# Reading a minibinder's interface with a NusG-like domain, swap by swap

The starting design is a helical minibinder of 93 residues, set against a NusG-like N-terminal domain-containing protein from Bacillaceae.

Target: MTEWSEDLKYKTGWFACKVTSGHEMKVANELKKLIQHPKWSQYIFDVFVPTEKTVDKKGKEKLKVLIKENIYIKMVLTQDVYSAIKIEGFRTPLPPKDPSPVPEEQMQGLFRFRND

Starting design: MLEELKEAIKTSKDIEELREKFEKIREKYGVKPSENVRRLFAAINFLAKKAEKSEKYKIKAEKVLKILKDFVKKGSKDIKALLEEVEKIVNSN

Predicted complex (target, then binder):
């Protein structure tokens, strides 16, 4: 079990987070419930999984996860928030030892793939 | 709600008193406040907790309270700019 530094600074922004392969949408949907939670709504603001719209052979529209094992959370990341987001299928915010917000320019590029 | 936030800022003498008043406002409005207001609540809670055991954060809390009181004195409505100033202080070295 990797421990976070006790000097974890108050960090706010979009964080790339590792999740179990194939569980990106499941984990993201569970974490979205925290946006409406009486306590956690002041810390967790949005959850995003980059996807592409595709059509299967039956003509049904589907969403394909573009970056496997990754989801993105907009949050104020504290120790308490870290504990709250460690649900089944969630692995770690990135980098694991000292999570840092993703640069805004990179997030703007990813938002082109927002379909939820 | 903005007037309630400003009244809490105006009447609080320290960060713990402000945290208490902001908590009552947060409970009243639930999840309706904007992201910027919710982040402001988070910052004040963090500072109040850290200031109990850290002189560094007690100094930061005093700076933030001054910023908040100036915001009220100026009659500003720009919560986003306020939040940016507050978070900069919280994250300073």
């Amino acid at each position: 079990m990797t421990e976070w530094s006790e000097d974890l600074k108050y960090k706010t922004g979009w964080f790339a987070c590792k999740v179990t392969s194939g569980h990106e949408m499941k984990v993201a949907n569970e974490l979205k419930k925290l946006i409406q939670h009486p306590k956690w709504s002041q810390y967790i603001f949005d959850v995003f999984v980059p996807t592409e719209k595709t059509v299967d052979k039956k003509g049904k529209e589907k969403l394909k996860v573009l970056i496997k094992e990754n989801i993105y959370i907009k949050m104020v990341l504290t120790q308490d928030v870290y504990s709250a987001i460690k649900i089944e299928g969630f692995r770690t915010p990135l980098p694991p030892k000292d999570p840092s917000p993703v640069p805004e320019e990179q997030m703007q590029g990813l938002f082109r793939f927002r379909n939820d | 709600m903005l007037e309630e936030l400003k009244e809490a800022i105006k009447t609080s003498k320290d960060i713990e008193e402000l945290r208490e008043k902001f908590e009552k406002i947060r409970e009243k409005y639930g999840v309706k406040p904007s992201e910027n207001v919710r982040r402001l609540f988070a910052a004040i809670n963090f500072l109040a907790k850290k200031a109990e055991k850290s002189e560094k954060y007690k100094i930061k809390a005093e700076k933030v309270l001054k910023i908040l009181k100036d915001f009220v004195k100026k009659g500003s409505k720009d919560i986003k700019a306020l939040l940016e100033e507050v978070e900069k202080i919280v994250n300073s070295n």

Every structure and outcome here comes from prediction, and nothing has been measured.

The binder's third helix provides most of the interface. Its Glu35, Arg38 and Arg39 gather around the target's Phe45, with Glu35 also forming a salt bridge to the target's Lys74. Further along, binder Ala42 and Asn45 meet the target's Gln42. The target's Tyr10, on a loop, rests against binder Phe46 and against Val90 and Asn91 of the fifth helix.

Each round makes one or more swaps in the parent, meaning the best design so far, and is judged against it.

## Round 1: Arg38Glu/Phe46Asp/Asn91Glu

The Arg38Glu/Phe46Asp/Asn91Glu variant ranks far worse, with no reliable docking to inspect. In the parent, Arg38 hydrogen-bonds to the backbone of the target's Ser41, while Phe46 and Asn91 lie against its Tyr10. Glutamate cannot donate that bond, and charged carboxylates are costly to bury beside a ring. Any of the three could be responsible.

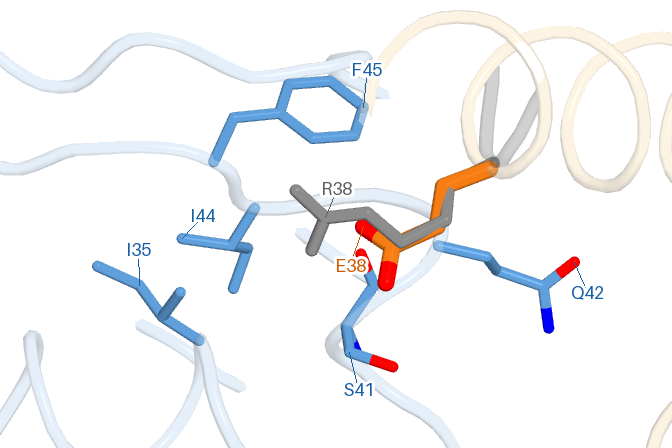
Arg38Glu laid onto the parent's pose near target Ser41, Gln42 and Phe45, with the old side chain gray, the new one orange and target residues blue. These views use one predicted model apiece and draw its polar contacts as dashes; a bond that most other predictions lack is treated as absent in the text.

## Round 2: Asn91Tyr

On its own, Asn91Tyr is predicted to be very harmful. The compact asparagine sits against the target's Tyr10, and with tyrosine in its place the binder finds no dependable pose. Pairing aromatic rings can be attractive, but this spot probably lacks the room.

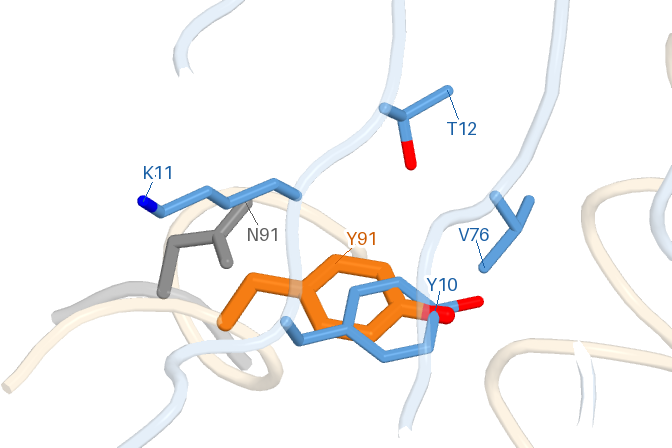
Asn91Tyr overlaid on the parent's pose, with target Tyr10, Lys11, Thr12 and Val76.

## Round 3: Glu35Ile/Phe46Tyr/Asn91Tyr

Glu35Ile/Phe46Tyr/Asn91Tyr is computed to be strongly unfavorable, and the binder's placement is uncertain. Isoleucine cannot keep Glu35's salt bridge to the target's Lys74, and Tyr46 adds a hydroxyl to a ring that meets the target's Tyr10. Since Asn91Tyr is so damaging alone, we learn little about its companions.

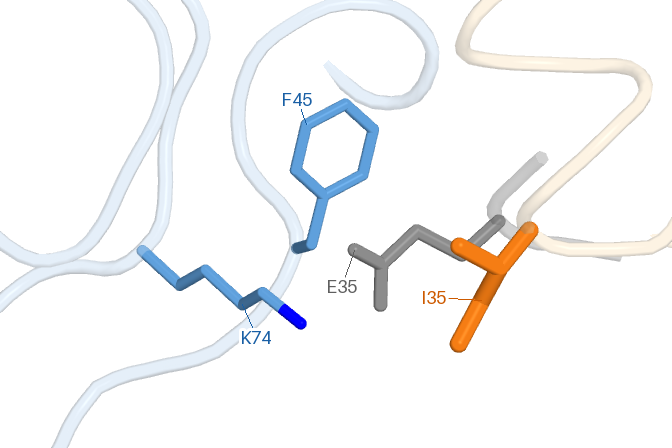
Glu35Ile superimposed on the parent's pose beside target Phe45 and Lys74.

## Round 4: Glu23Met/Asn45Thr/Val90Ile

The Glu23Met/Asn45Thr/Val90Ile variant ranks better and becomes the parent. Position 23, in the second helix, has no lasting target contact either way. Thr45 keeps asparagine's hydrogen bond to the target's Gln42, and Ile90 offers the target's Tyr10 one more carbon than valine does.

Elsewhere, binder Phe46 reaches the target's Thr78, and binder Glu87 joins the packing around Tyr10. Binder Arg26 trades a hydrogen bond to the target's Pro38 backbone for one to Gln42. A snugger fit around Tyr10 is plausible, though this round cannot divide the credit.

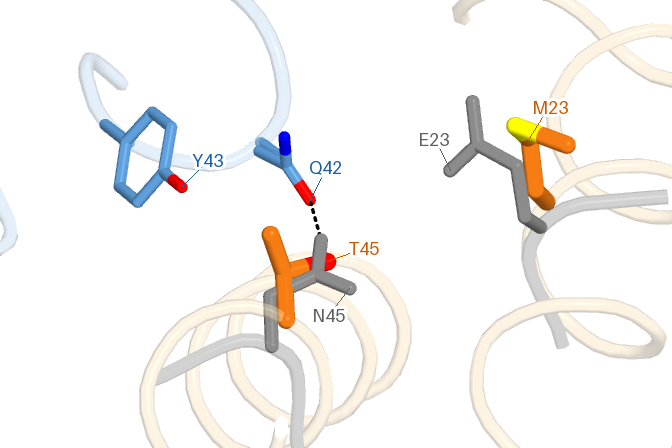
Asn45Thr and Glu23Met, shown with target Gln42 and Tyr43.

## Round 5: Val64Ala

Val64Ala is expected to give a weaker binder. Neither side chain at this fourth-helix position steadily touches the target, yet binder Arg39 loses contact with the target's Thr12, and binder Phe46 with its Thr78. Valine may help support the binding helix from within the fold.

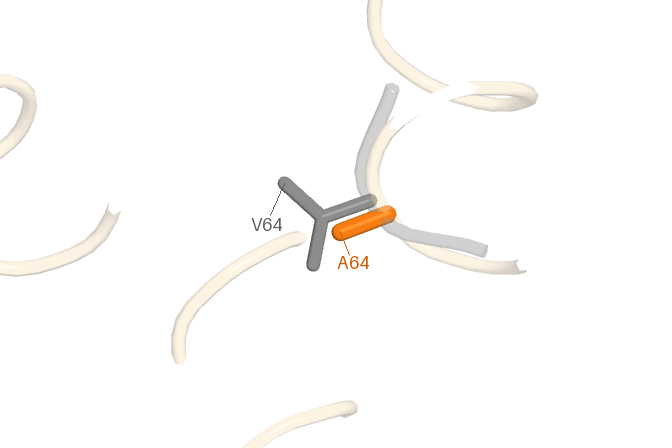
Val64Ala, with no target residue near enough to draw.

## Round 6: Arg38Trp

With Arg38Trp, the design ranks worse. The parent's arginine lies on the target's Phe45 and hydrogen-bonds to its Ser41 backbone. Tryptophan bonds to the Gln42 backbone instead and spreads across the target's Thr12, Tyr43, Phe45, Lys74, Met75 and Val76.

Meanwhile, binder Arg26 and Ala42 lose contacts with the target's Gln42, and binder Val31 leaves its Gln36. The bulky ring seems to gain its own contacts at its neighbors' expense.

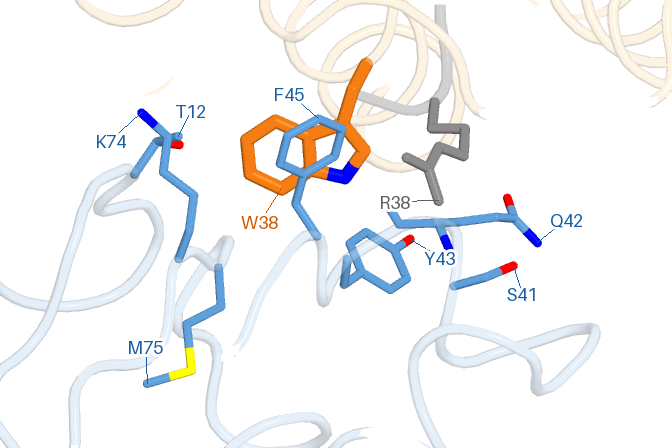
Arg38Trp among target Thr12, Ser41, Gln42, Tyr43, Phe45, Lys74 and Met75.

## Round 7: Asn36Ala

Asn36Ala is computed to be unfavorable. The position is in the third helix, but neither residue holds a target contact. Binder Val31 and Arg38 gain packing against the target's Ser41, while binder Glu87 slips off its Tyr10. That may reflect a small shift in seating, but the contacts give no clear cause.

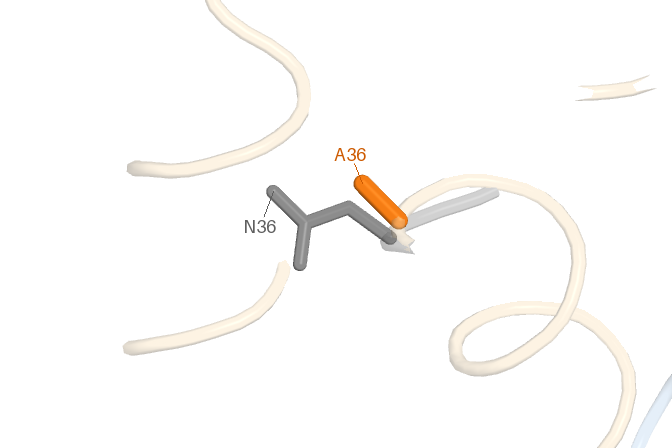
Asn36Ala, with no target residue within drawing range.

## Round 8: Ala42Val

The Ala42Val variant is expected to be a much weaker binder. Ala42 nestles against the target's Gln42 and Tyr43, close enough for a backbone hydrogen bond with Gln42. With valine, no credible pose emerges. Its branched side chain probably prevents so close an approach, and it is also less suited to a helix.

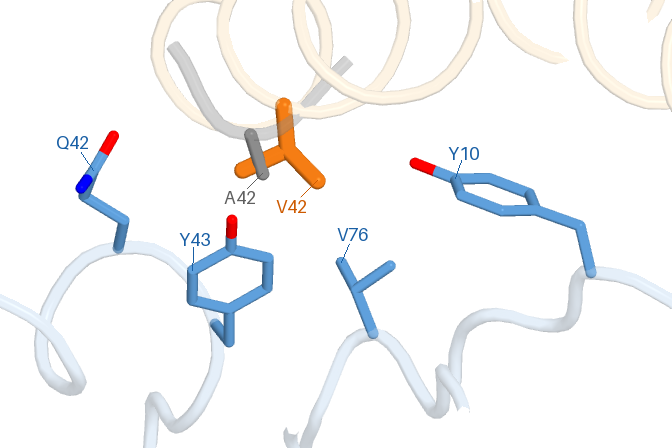
Ala42Val with target Tyr10, Gln42, Tyr43 and Val76.

## Round 9: Phe46Ala

Phe46Ala ranks far worse. The parent's phenylalanine touches both Tyr10 and Thr78 of the target, a gap that a methyl group is unlikely to span, and the variant has no well-defined docking. Coming from a single swap, this suggests the ring is a main anchor.

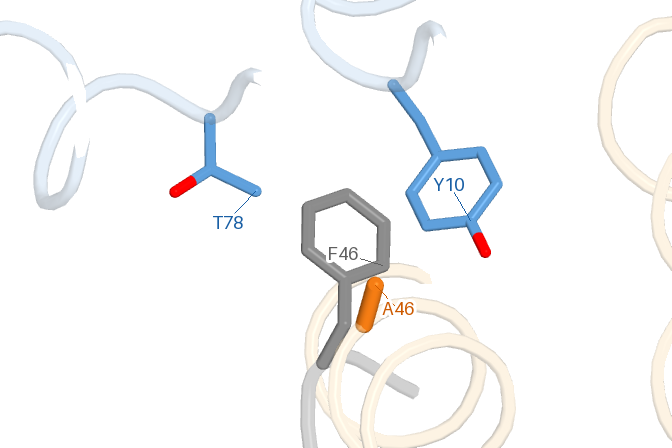
Phe46Ala beside target Tyr10 and Thr78.

## Round 10: Arg39Phe/Phe46Tyr/Asn91Tyr

Together, Arg39Phe/Phe46Tyr/Asn91Tyr are predicted to be very harmful, leaving the pose unresolved. Phe39 puts a rigid ring where a flexible arginine lies along the target's Thr12 and Phe45, and Tyr46 alters the anchor. Tyr91 replaces an asparagine that now hydrogen-bonds to the target's Tyr10 backbone. Given round 2, that last swap could explain the whole loss.

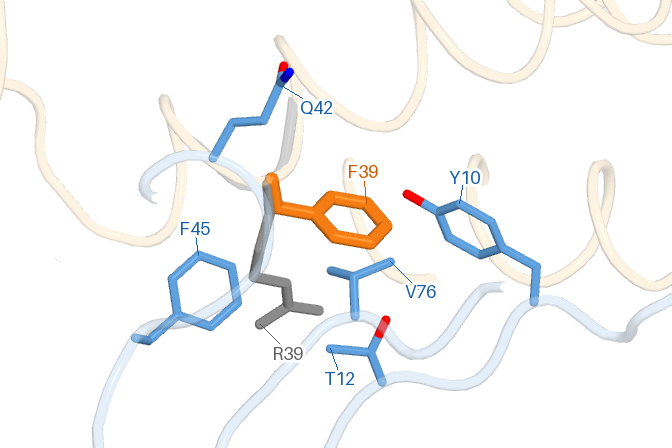
Arg39Phe placed on the parent's pose, with target Tyr10, Thr12, Gln42, Phe45 and Val76.

## Round 11: Glu16Lys

Glu16Lys is predicted to be helpful and is carried forward. This second-helix position has no steady target contact before or after the charge reversal. The one new feature puts binder Lys49 near the target's Lys39, a like-charge pairing that should not help. The contacts leave this gain unexplained.

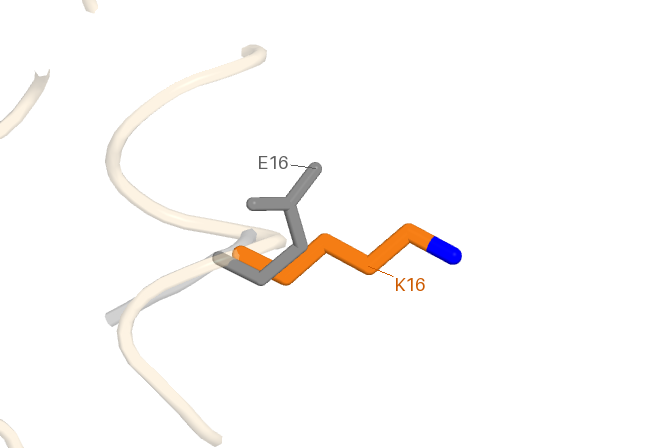
Glu16Lys, with no target residue close enough to show.

## Round 12: Ile44Thr

Ile44Thr is computed to be favorable, and the variant takes over as parent. Neither residue at this third-helix position engages the target. Next door, binder Thr45 regains the hydrogen bond to the target's Gln42 seen in round 4. The smaller, more polar side chain may let the helix settle in a way that supports this bond.

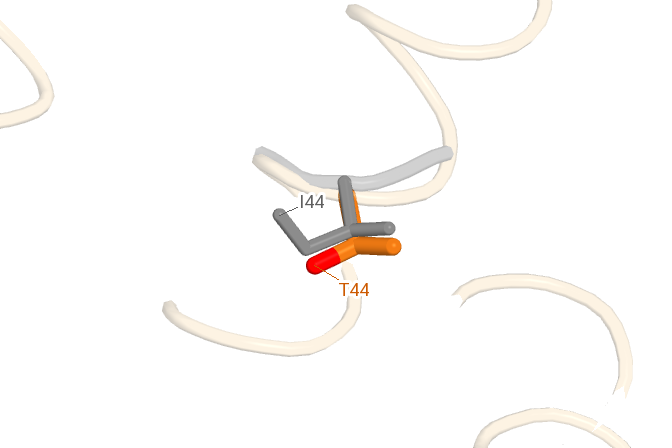
Ile44Thr, with no target residue near enough to appear.

## Round 13: Ile90Val

Ile90Val, which restores the starting residue, ranks far worse. Both side chains touch the target's Tyr10, and the only other change is that binder Arg26 settles against the target's Gln42. Isoleucine's extra carbon probably fills the space beside the ring more completely. This isolates one swap from round 4 and shows that it matters in the current parent.

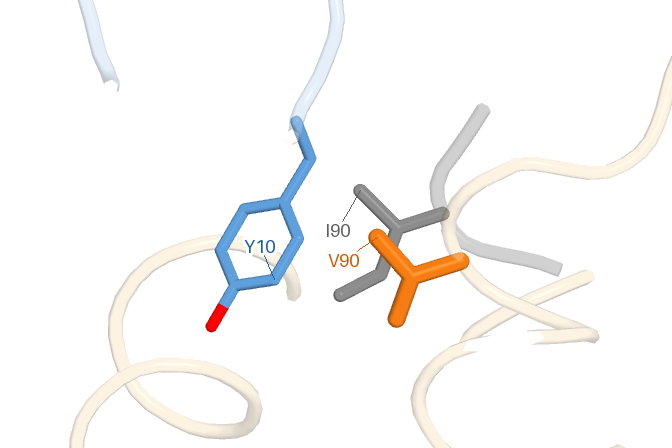
Ile90Val next to target Tyr10.

## Round 14: Phe41Leu

The Phe41Leu variant is expected to be a weaker binder. Phe41, in the third helix, only grazes the target's Gln42, whereas leucine makes fuller contact. Binder Arg26 gains a hydrogen bond to the target's Ser41, but binder Val31 again leaves its Gln36. The phenylalanine may matter more for shaping the binder than for touching the target.

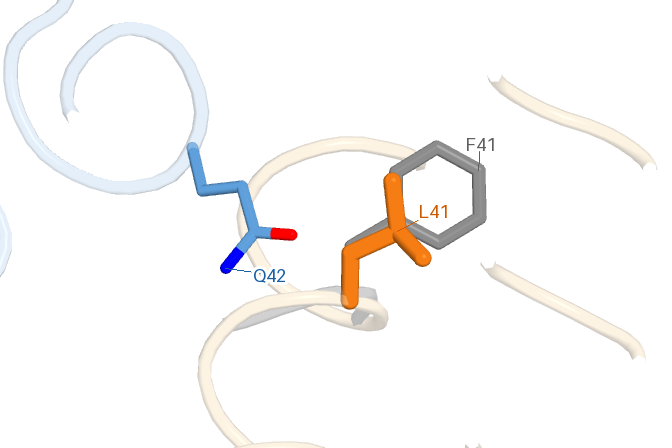
Phe41Leu alongside target Gln42.

## Round 15: Arg26Lys/Val31Pro/Arg39Asp

Arg26Lys/Val31Pro/Arg39Asp is computed to be strongly unfavorable, and no trustworthy pose remains. Arg26 only brushes the target's Pro38 and Gln42, so lysine looks like the mildest change. Proline constrains the loop where Val31 meets the target's Gln36, and aspartate lacks the long chain that Arg39 lays over the target's Thr12 and Phe45. Their effects cannot be separated.

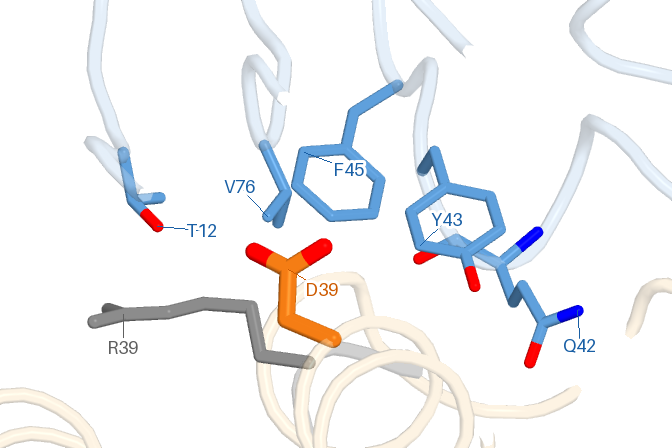
Arg39Asp mapped onto the parent's pose near target Thr12, Gln42, Tyr43, Phe45 and Val76.

## Round 16: Val31Thr/Lys49Arg/Glu87Ala

The Val31Thr/Lys49Arg/Glu87Ala variant ranks far worse. Thr31 keeps valine's contact with the target's Gln36 and adds a hydrogen bond. Where Lys49 scarcely reaches the target's Asp80, Arg49 forms a salt bridge, though it also lies near the target's like-charged Lys39.

Ala87 gives up glutamate's hydrogen bonds to the side chain and backbone of the target's Thr12, and most of its contact with Tyr10. That loss is a likely cause, although it is never tested alone.

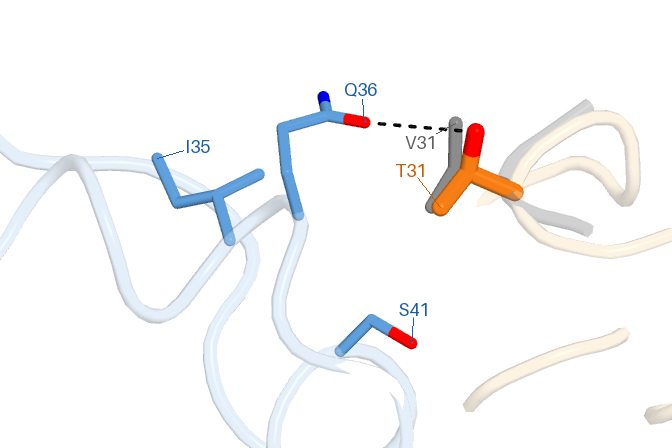
Val31Thr with target Ile35, Gln36 and Ser41.

## The final design

The best design is the parent from round 12, carrying Glu16Lys/Glu23Met/Ile44Thr/Asn45Thr/Val90Ile. It ranks far better than the start, and its interface is predicted with confidence.

Final design: MLEELKEAIKTSKDIKELREKFMKIREKYGVKPSENVRRLFAATTFLAKKAEKSEKYKIKAEKVLKILKDFVKKGSKDIKALLEEVEKIINSN

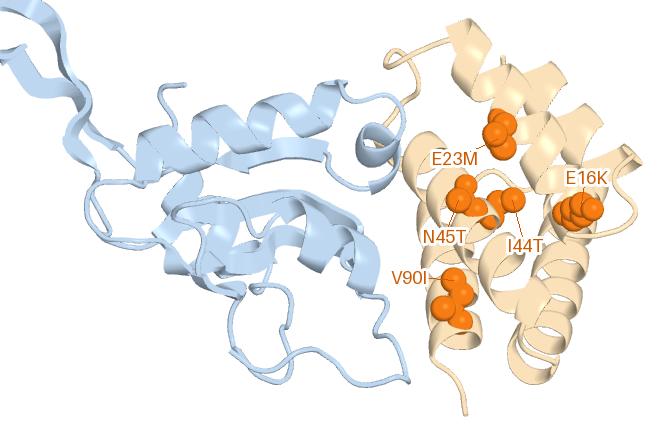
The whole final complex, with the target pale blue, the binder pale orange and side chains that differ from the start as orange spheres.

## What this target wants

The predictions favor a close fit around the target's Tyr10, with phenylalanine at binder position 46, isoleucine at 90 and a compact asparagine at 91. Binder Ala43 adds a backbone hydrogen bond to Tyr10, and Glu87 appears useful for bonding to the target's neighboring Thr12.

Along the third helix, they favor a tiny alanine at 42 and arginine over tryptophan at 38. The best design also keeps Thr45 bonded to the target's Gln42, Arg39 on its Phe45 and Glu35 paired with its Lys74, though none of these is tested singly. Away from direct contact, the predictions prefer Lys16, Asn36, Thr44 and Val64 in the binder.

They argue against adding bulk at 38, 42 or 91, and against trimming 41, 46, 64 or 90. New contacts deserve caution too, since several variants gain them and still rank worse while losing contacts the parent already has.